Designing a minibinder against a Tsukamurella Mce-associated membrane protein

The target is an Mce-associated membrane protein from Tsukamurella, possibly a single domain of it: MSRTAIVLTAAATAAVALGSAAPAIADPGDAQTVRRIACEQYAVGASTFDYRDLRSWQQRLKQGVSPELSAKYDHTVGAMNQVLQPLQWVSTGRFAGAETQDLGNGVWRAKCFINVHATNTQAPQGRTTTTQYVITLDKNRGWLITDVGGDPAGQ

The starting binder is: MSRIEIFRALSKSDRRYVRTHLAAIRKFFLEKLGLSADGVESEDEEDRLFMRVIEAIVEDLDEAERQ

This is the structural model for those sequences.
């Protein structure tokens, strides 16, 4: 083996040291913080909107999120209006449960279960269903939300 | 700007974001139809119309992805 291969072996040893020094370590209460920020606050807000005032909803979606996610919301607002306005959708979310997972290095995933009561002008009594949000947070960035997804196929 | 043109102007990632929300709304409405009809189309004319609106939006999103 060349001396270059030996240098790469030493770099691998240094990589081990890097893994131990920088990331936030999970603290007691981190899972509760994740549940509160992602599920009880953000996902409830994200599932609560009225087609007649989508601007306020879209501003709420941008609170507490990464710059990248905020830009995605800015870029998609026109398309989301094209989805929600023809449907005349009004919804209200209520927290129904959470599963939290420490992914390591300060990164957390929250699976949020939200009971969504939705109406339109033709069904004012509405219906309730449970929907799921999958939210990624970063403790090293002040618990910013970095990704918001869902699992439409759920459980 | 047409709905297709608005969707086509999005990046693939942004179109997926829109599709995820549309899929959630569609799932909610399909579950409503399942509760009101024995796995078949609802007898309520307004439910059928609402479903047609959803499917038209889905089709426009699919067309935007084709080019």
């Amino acid at each position: 083996m060349s001396r270059t291969a030996i240098v790469l072996t030493a770099a691998a040893t240094a990589a081990v040291a890097l893994g131990s020094a920088a990331p936030a370590i999970a603290d007691p209460g981190d899972a509760q913080t994740v549940r509160r920020i992602a599920c009880e606050q953000y996902a409830v807000g994200a599932s609560t909107f009225d087609y007649r005032d989508l601007r306020s909803w879209q501003q709420r979606l941008k609170q507490g999120v990464s710059p990248e996610l905020s830009a995605k919301y800015d870029h998609t607002v026109g398309a989301m209006n094209q989805v929600l306005q023809p449907l005349q959708w009004v919804s209200t979310g209520r927290f129904a449960g959470a599963e939290t997972q420490d992914l390591g290095n300060g990164v957390w995933r929250a699976k949020c279960f939200i009971n969504v009561h939705a109406t339109n002008t033709q069904a004012p009594q509405g219906r309730t269903t449970t929907t799921q949000y999958v939210i990624t947070l970063d403790k090293n960035r002040g618990w910013l939300i970095t990704d918001v997804g869902g699992d439409p196929a759920g459980q | 700007m047409s709905r297709i043109e608005i969707f086509r102007a999005l990046s693939k990632s942004d179109r997926r974001y829109v599709r995820t929300h549309l899929a959630a709304i569609r799932k909610f409405f399909l579950e409503k139809l399942g509760l009101s009809a024995d796995g078949v189309e609802s007898e309520d004319e307004e439910d059928r119309l609402f479903m047609r609106v959803i499917e038209a939006i889905v089709e426009d999103l699919d067309e935007a992805e084709r080019q």

All structures and binding effects described here are model predictions, not experimental findings.

With K27Q, predicted binding suffers against the starting design. K27, in the binder's second helix, only grazes target P152 and A153, yet with glutamine there the model cannot place the binder reliably. The lost positive charge may matter, but such faint contacts do not explain the result.

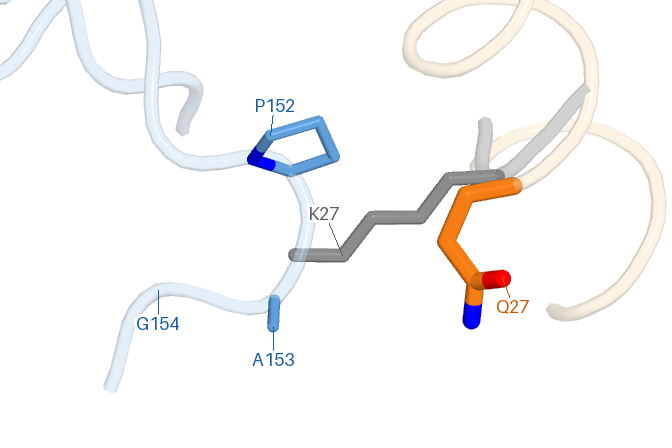
K27Q, laid onto the earlier design's pose near target P152, A153 and G154, with the old side chain gray, the new one orange and target residues blue. Throughout, dashed lines are the polar contacts of just the one model drawn; the discussion ignores those that don't recur across predictions.

Checked in silico, F28Y+L35M looks like a downgrade. Binder F28, also in helix 2, lies against target W89, R127 and T129, whereas tyrosine keeps only T129. Binder K32 picks up a hydrogen bond to the backbone of target T128, and loop position 35 stays clear of the target with either residue. The thinner contact at 28 is the likelier cause, though the edits are not tested separately.

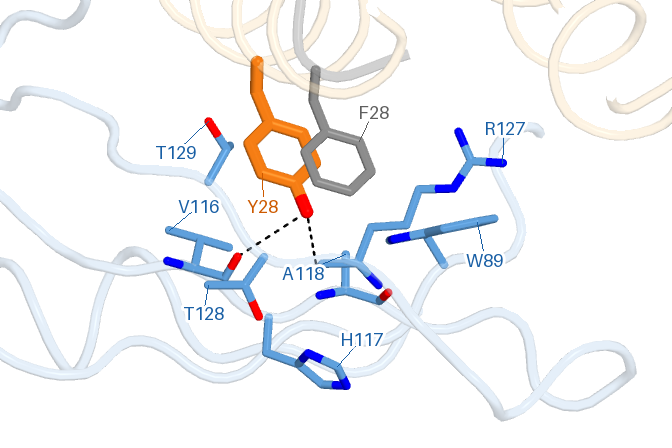
F28Y with target W89, R127, T128 and T129.

Predicted affinity after R3M is sharply reduced. R3, in the binder's first helix, rests against target Q82, and the methionine mutant has no dependable docking. Methionine keeps a long side chain but drops the charged, hydrogen-bonding tip, which may suit this polar neighbor, although that contact hardly accounts for so large a loss.

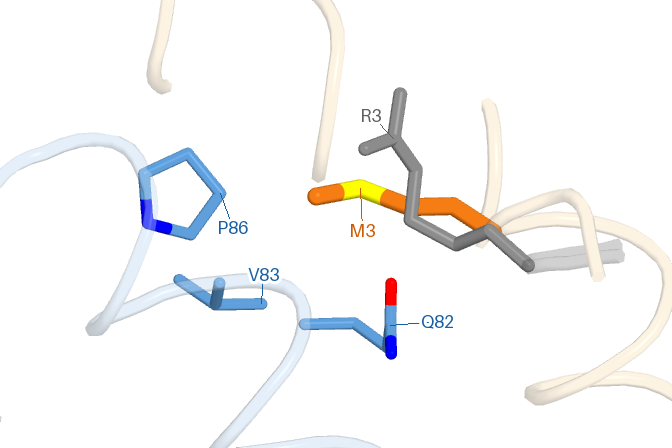
R3M beside target Q82, V83 and P86.

The mutant I6W+I25V is predicted to weaken binding. Binder I6 in helix 1 meets target A79 and Q82, and I25 in helix 2 meets target L87. After the edits, the binder's placement becomes uncertain. Tryptophan may be too bulky against the target helix, or valine too short to reach the leucine, and we cannot tell which.

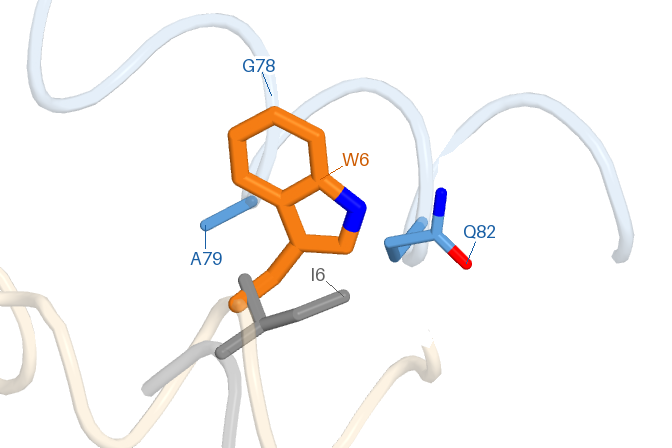
I6W next to target G78, A79 and Q82.

As for H21L+F28L+K32D+S36T, modelled binding suffers, and no reliable complex emerges. In the starting binder, H21 touches target M80, F28 sits on target W89, R127 and T129, and K32 runs alongside target R127, while loop residue S36 makes no lasting contact. The mutant removes two rings from helix 2 and shortens residue 32 while reversing its charge, so the blame could lie in several places.

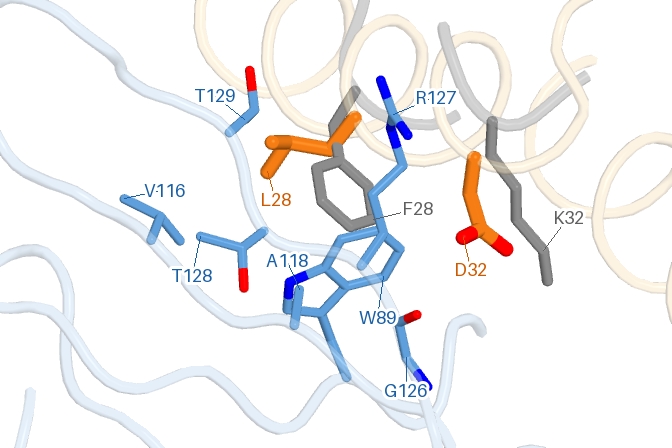
F28L and K32D near target W89, R127 and T129.

In silico, K27A comes out as a downgrade. The binder's lysine brushes target P152 and A153, and alanine retains only a light touch on A153. Since neutral replacements both long and short do worse, I suspect the charge is useful, perhaps because the acidic target D151 is close by.

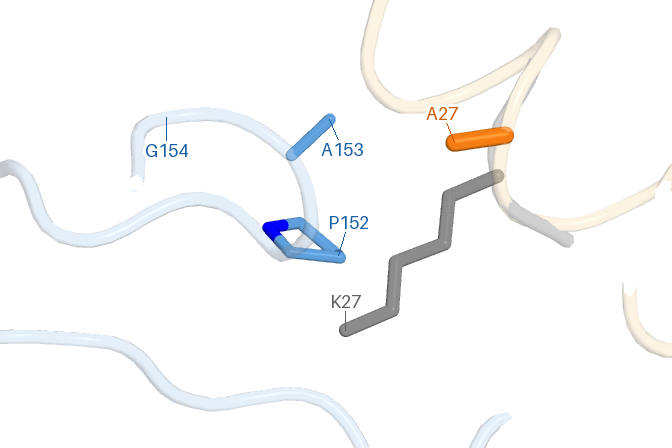
K27A near target P152, A153 and G154.

Computed affinity after Y17F+A24R+F29T+K32M is improved, and this mutant becomes the running best. All four edits are in binder helix 2. Without its hydroxyl, the ring at 17 keeps target K72, Y73 and T76 and trades M80 for L69. Positions 24 and 29, previously out of contact, now engage the target, R24 at Y133 and T29 at W89. M32 keeps target R127, hydrogen-bonds to it through its own backbone, and adds W89 and A123.

Elsewhere, binder F28 gains target V116, while I25 loses target L87. An uncharged methionine plausibly fits between a tryptophan and an arginine better than lysine does, but the credit belongs to the set.

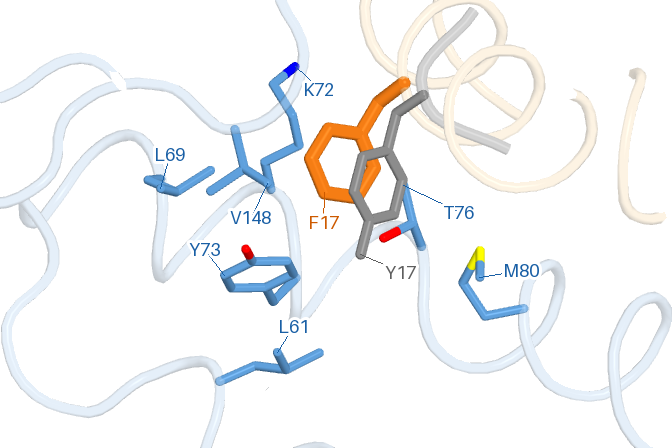
Y17F among target L69, K72, Y73, T76 and M80.

The mutant F17V is predicted to be about neutral, so the running best keeps F17. Valine loses target L69 but still meets K72, Y73 and T76. Meanwhile binder D14 gains target H75, H21 gains W57, and I25 gains W89, which may compensate. An aromatic ring at 17 appears dispensable.

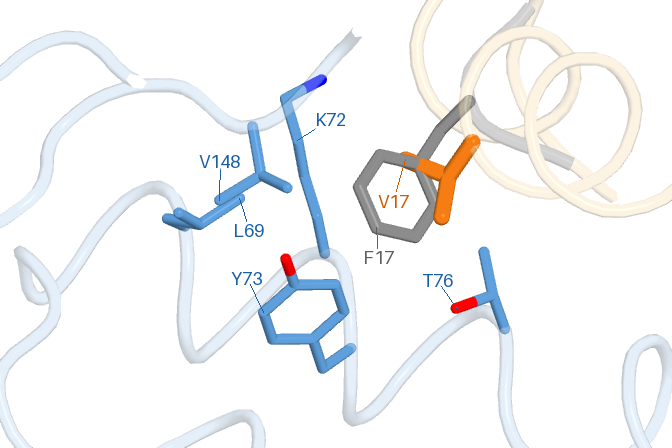
F17V with target L69, K72, Y73 and T76.

With H21F, predicted binding improves, and the edit joins the running best. The binder's histidine reaches only target M80, whereas phenylalanine contacts W57, M80, V83 and L84. Binder I25 also gains target V83 and W89, though V18 loses M80. This single edit makes a clean comparison: the patch is hydrophobic, and a larger ring with no polar nitrogens to bury probably fills it better.

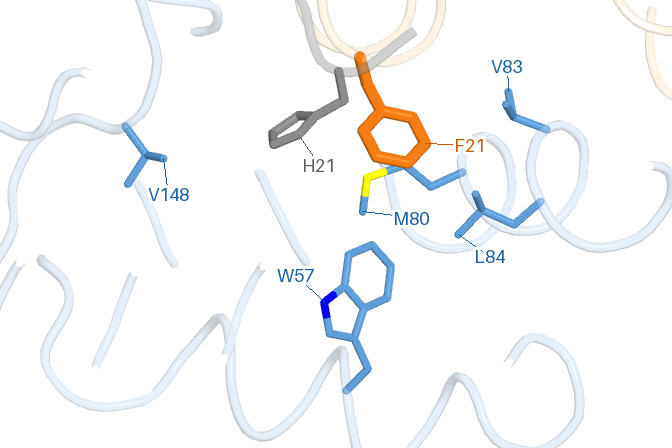
H21F amid target W57, M80, V83 and L84.

Modelled, F17P looks like a severe downgrade. Binder F17 lies on target K72, Y73 and T76, and with proline the model finds no convincing arrangement. Since valine is tolerated, losing the ring is an unlikely explanation. Proline lacks the backbone NH that a helix uses for hydrogen bonding, and it probably distorts helix 2.

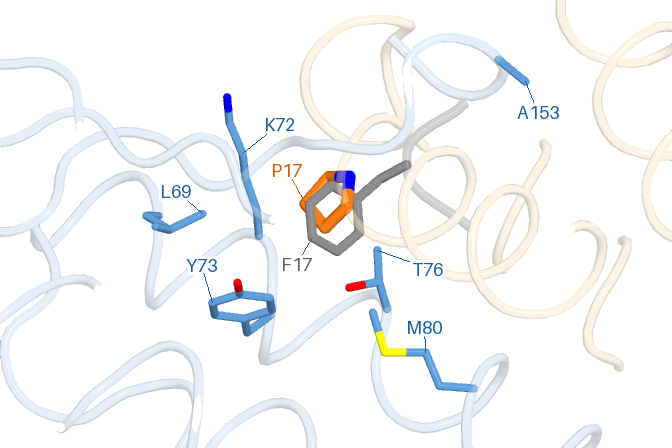
F17P near target K72, Y73 and T76.

Expected affinity after V18S+I57T is greatly reduced, and the docking is no longer trustworthy. Binder V18 in helix 2 sits against target T76 and A79, and I57 in helix 3 against target V83. Each edit puts a smaller, hydroxyl-bearing side chain in place of a greasy one, which likely weakens packing along this target helix, though their shares are unknown.

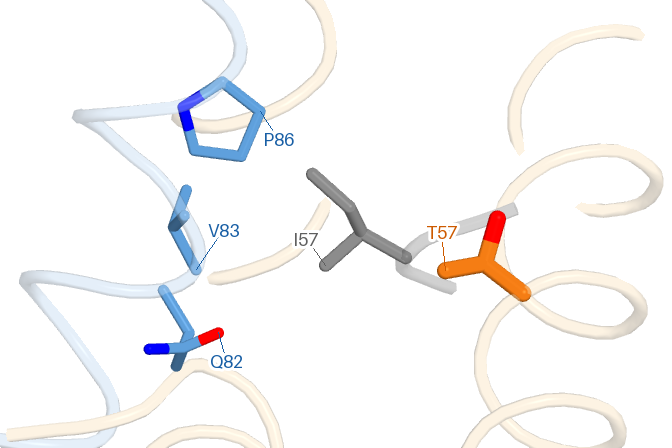
I57T, laid onto the earlier design's pose, beside target Q82, V83 and P86.

The mutant R24Q is classed as affinity-neutral by prediction, and R24 stays. The binder's arginine hydrogen-bonds to the backbone of target Q132, while glutamine merely skims target G150, D151 and P152. That bond seems to add little net benefit, perhaps because water can serve the same groups.

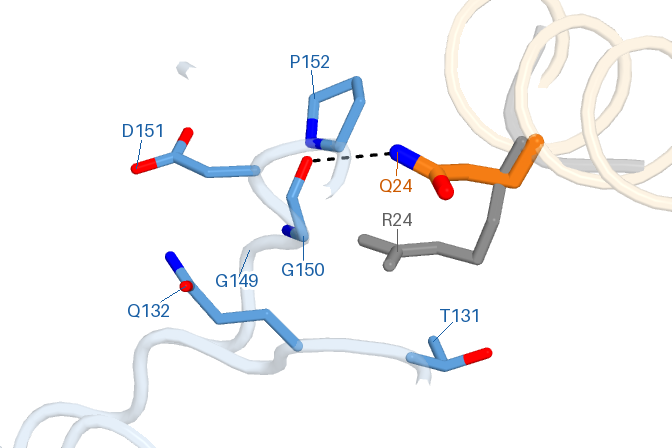
R24Q near target Q132, G150, D151 and P152.

As for L10N+F21I+F28L+I54R, computed binding suffers badly, leaving no credible bound position. Before the edits, binder loop residue L10 grazes target H75 and A79, F21 covers W57, M80, V83 and L84, F28 covers W89, V116, A118 and T129, and I54 in helix 3 meets L87. Shrinking the ring at 21 and setting a charge against the target's leucine are both plausible causes, but neither is isolated.

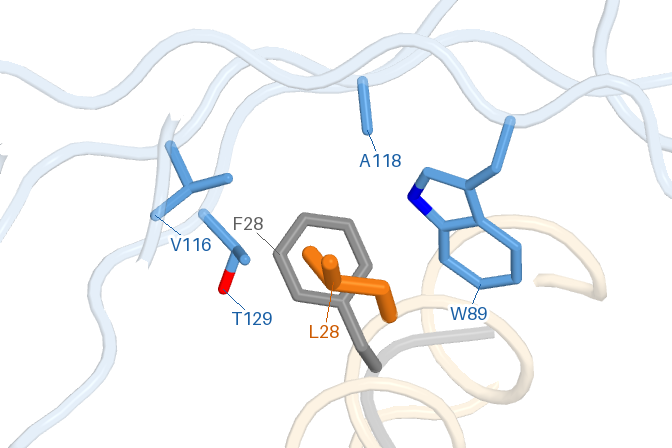
F28L with target W89, V116, A118 and T129.

Checked in silico, F28Q+E46G looks like an upgrade, and both edits enter the running best. Binder Q28 keeps target W89 and T129, gives up V116 and A118, and adds T131. Position 46 in helix 3 only skims target Q122, as either glutamate or glycine. Elsewhere, binder F7 gains target Q82, T20 gains G149, and F21 gains F49. A flexible amide may suit the threonine-rich strand and let helix 2 settle more closely, though removing the charge at 46 could also contribute.

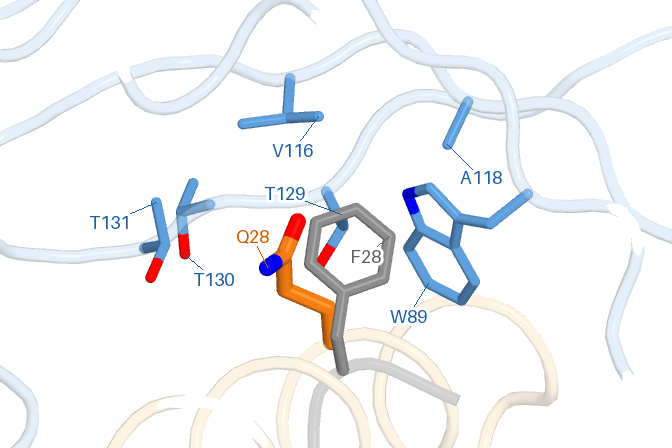
F28Q among target W89, T129 and T131.

Predicted affinity after R3K+D14V+L22P+R24F is sharply reduced, with no secure placement of the binder. In the running best, binder R3 touches target Q82 and L22 touches V83. Binder D14 forms a salt bridge with target K72 and a hydrogen bond to H75, while R24 lies along target Y133 and hydrogen-bonds to T131 and the backbones of Q132 and G149. Valine and phenylalanine cannot make those side-chain bonds, and proline lands in the middle of helix 2, so several edits could be responsible.

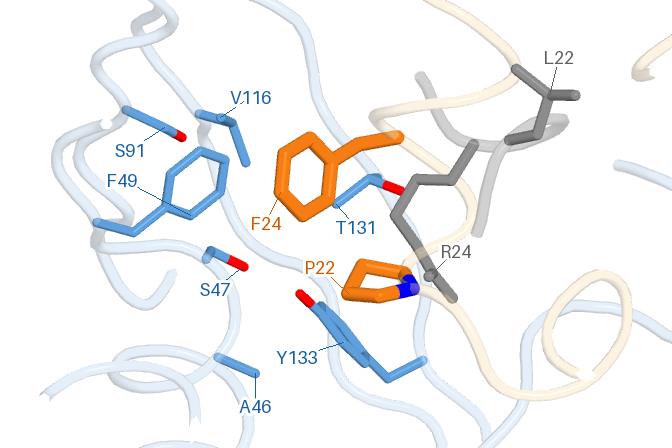
R24F and L22P, with target F49, V116, T131 and Y133.

The mutant T20V+F21H+Q28R+M32K is predicted to weaken binding greatly. Binder V20 keeps target G149 and adds Y133, but H21 gives up F49, W57, V83 and L84, retaining M80 and hydrogen-bonding to Y73. R28 leaves target W89, T129 and T131 for a hydrogen bond to the backbone of Q122. K32 loses the hold that methionine has on target W89, A118, R127 and T129.

The binder moves as a whole: R3 bonds to the backbone of target Q82, R16 forms a salt bridge with target D147, F7 slides from target Q82 to V83, and D14 lets go of target H75. The new polar contacts apparently cannot repay the lost packing, which agrees with the earlier gain from H21F.

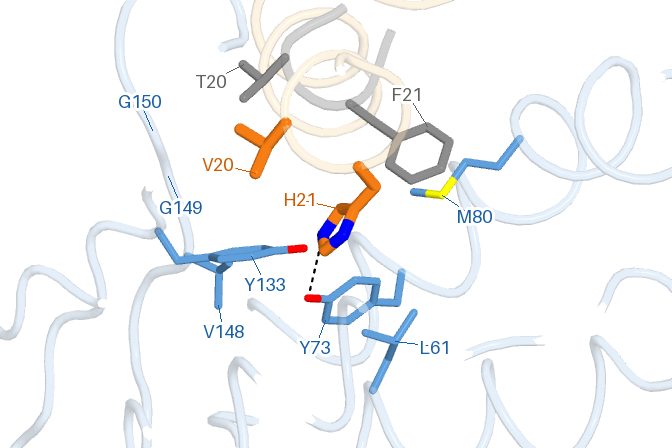
F21H and T20V near target Y73, M80, Y133 and G149.

The best design overall carries Y17F+H21F+A24R+F28Q+F29T+K32M+E46G. It is predicted to bind far better than the start, and its interface is modelled with confidence. Its sequence is: MSRIEIFRALSKSDRRFVRTFLARIRKQTLEMLGLSADGVESEDEGDRLFMRVIEAIVEDLDEAERQ

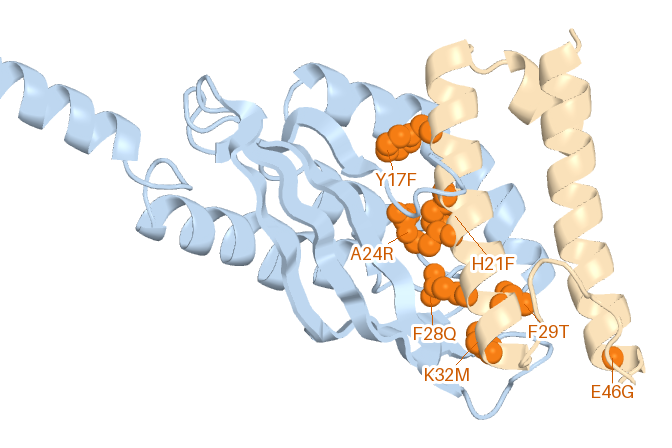
The final complex, with the target pale blue, the binder pale orange and the side chains that differ from the start as orange spheres.

For this target, the predictions favor an unbroken binder helix 2 with a hydrophobic center. The clearest preference is phenylalanine at binder position 21, against target F49, W57, M80, V83 and L84. Around it, the best design keeps nonpolar binder residues 6, 7, 18, 22, 25, 50, 53, 54 and 57 along the target stretch from T76 to W89. Position 17 accepts either phenylalanine or valine. Toward target W89 and the strand carrying R127 to T131, glutamine at 28 and methionine at 32 are favored, though each arrives together with other edits.

At the edges, the predictions favor polar side chains. They support keeping binder R3 by target Q82, and K27, which forms a salt bridge with target D151 in the final model. Binder D14 pairs with target K72 and H75, and E31 hydrogen-bonds to target T130, though neither is tested alone. Position 24 takes arginine or glutamine about equally well. The things to avoid are proline in helix 2, histidine at 21, loss of the charge at 3 or 27 and, on evidence from combined edits only, smaller or more polar residues at the hydrophobic contacts made by 18, 54 and 57.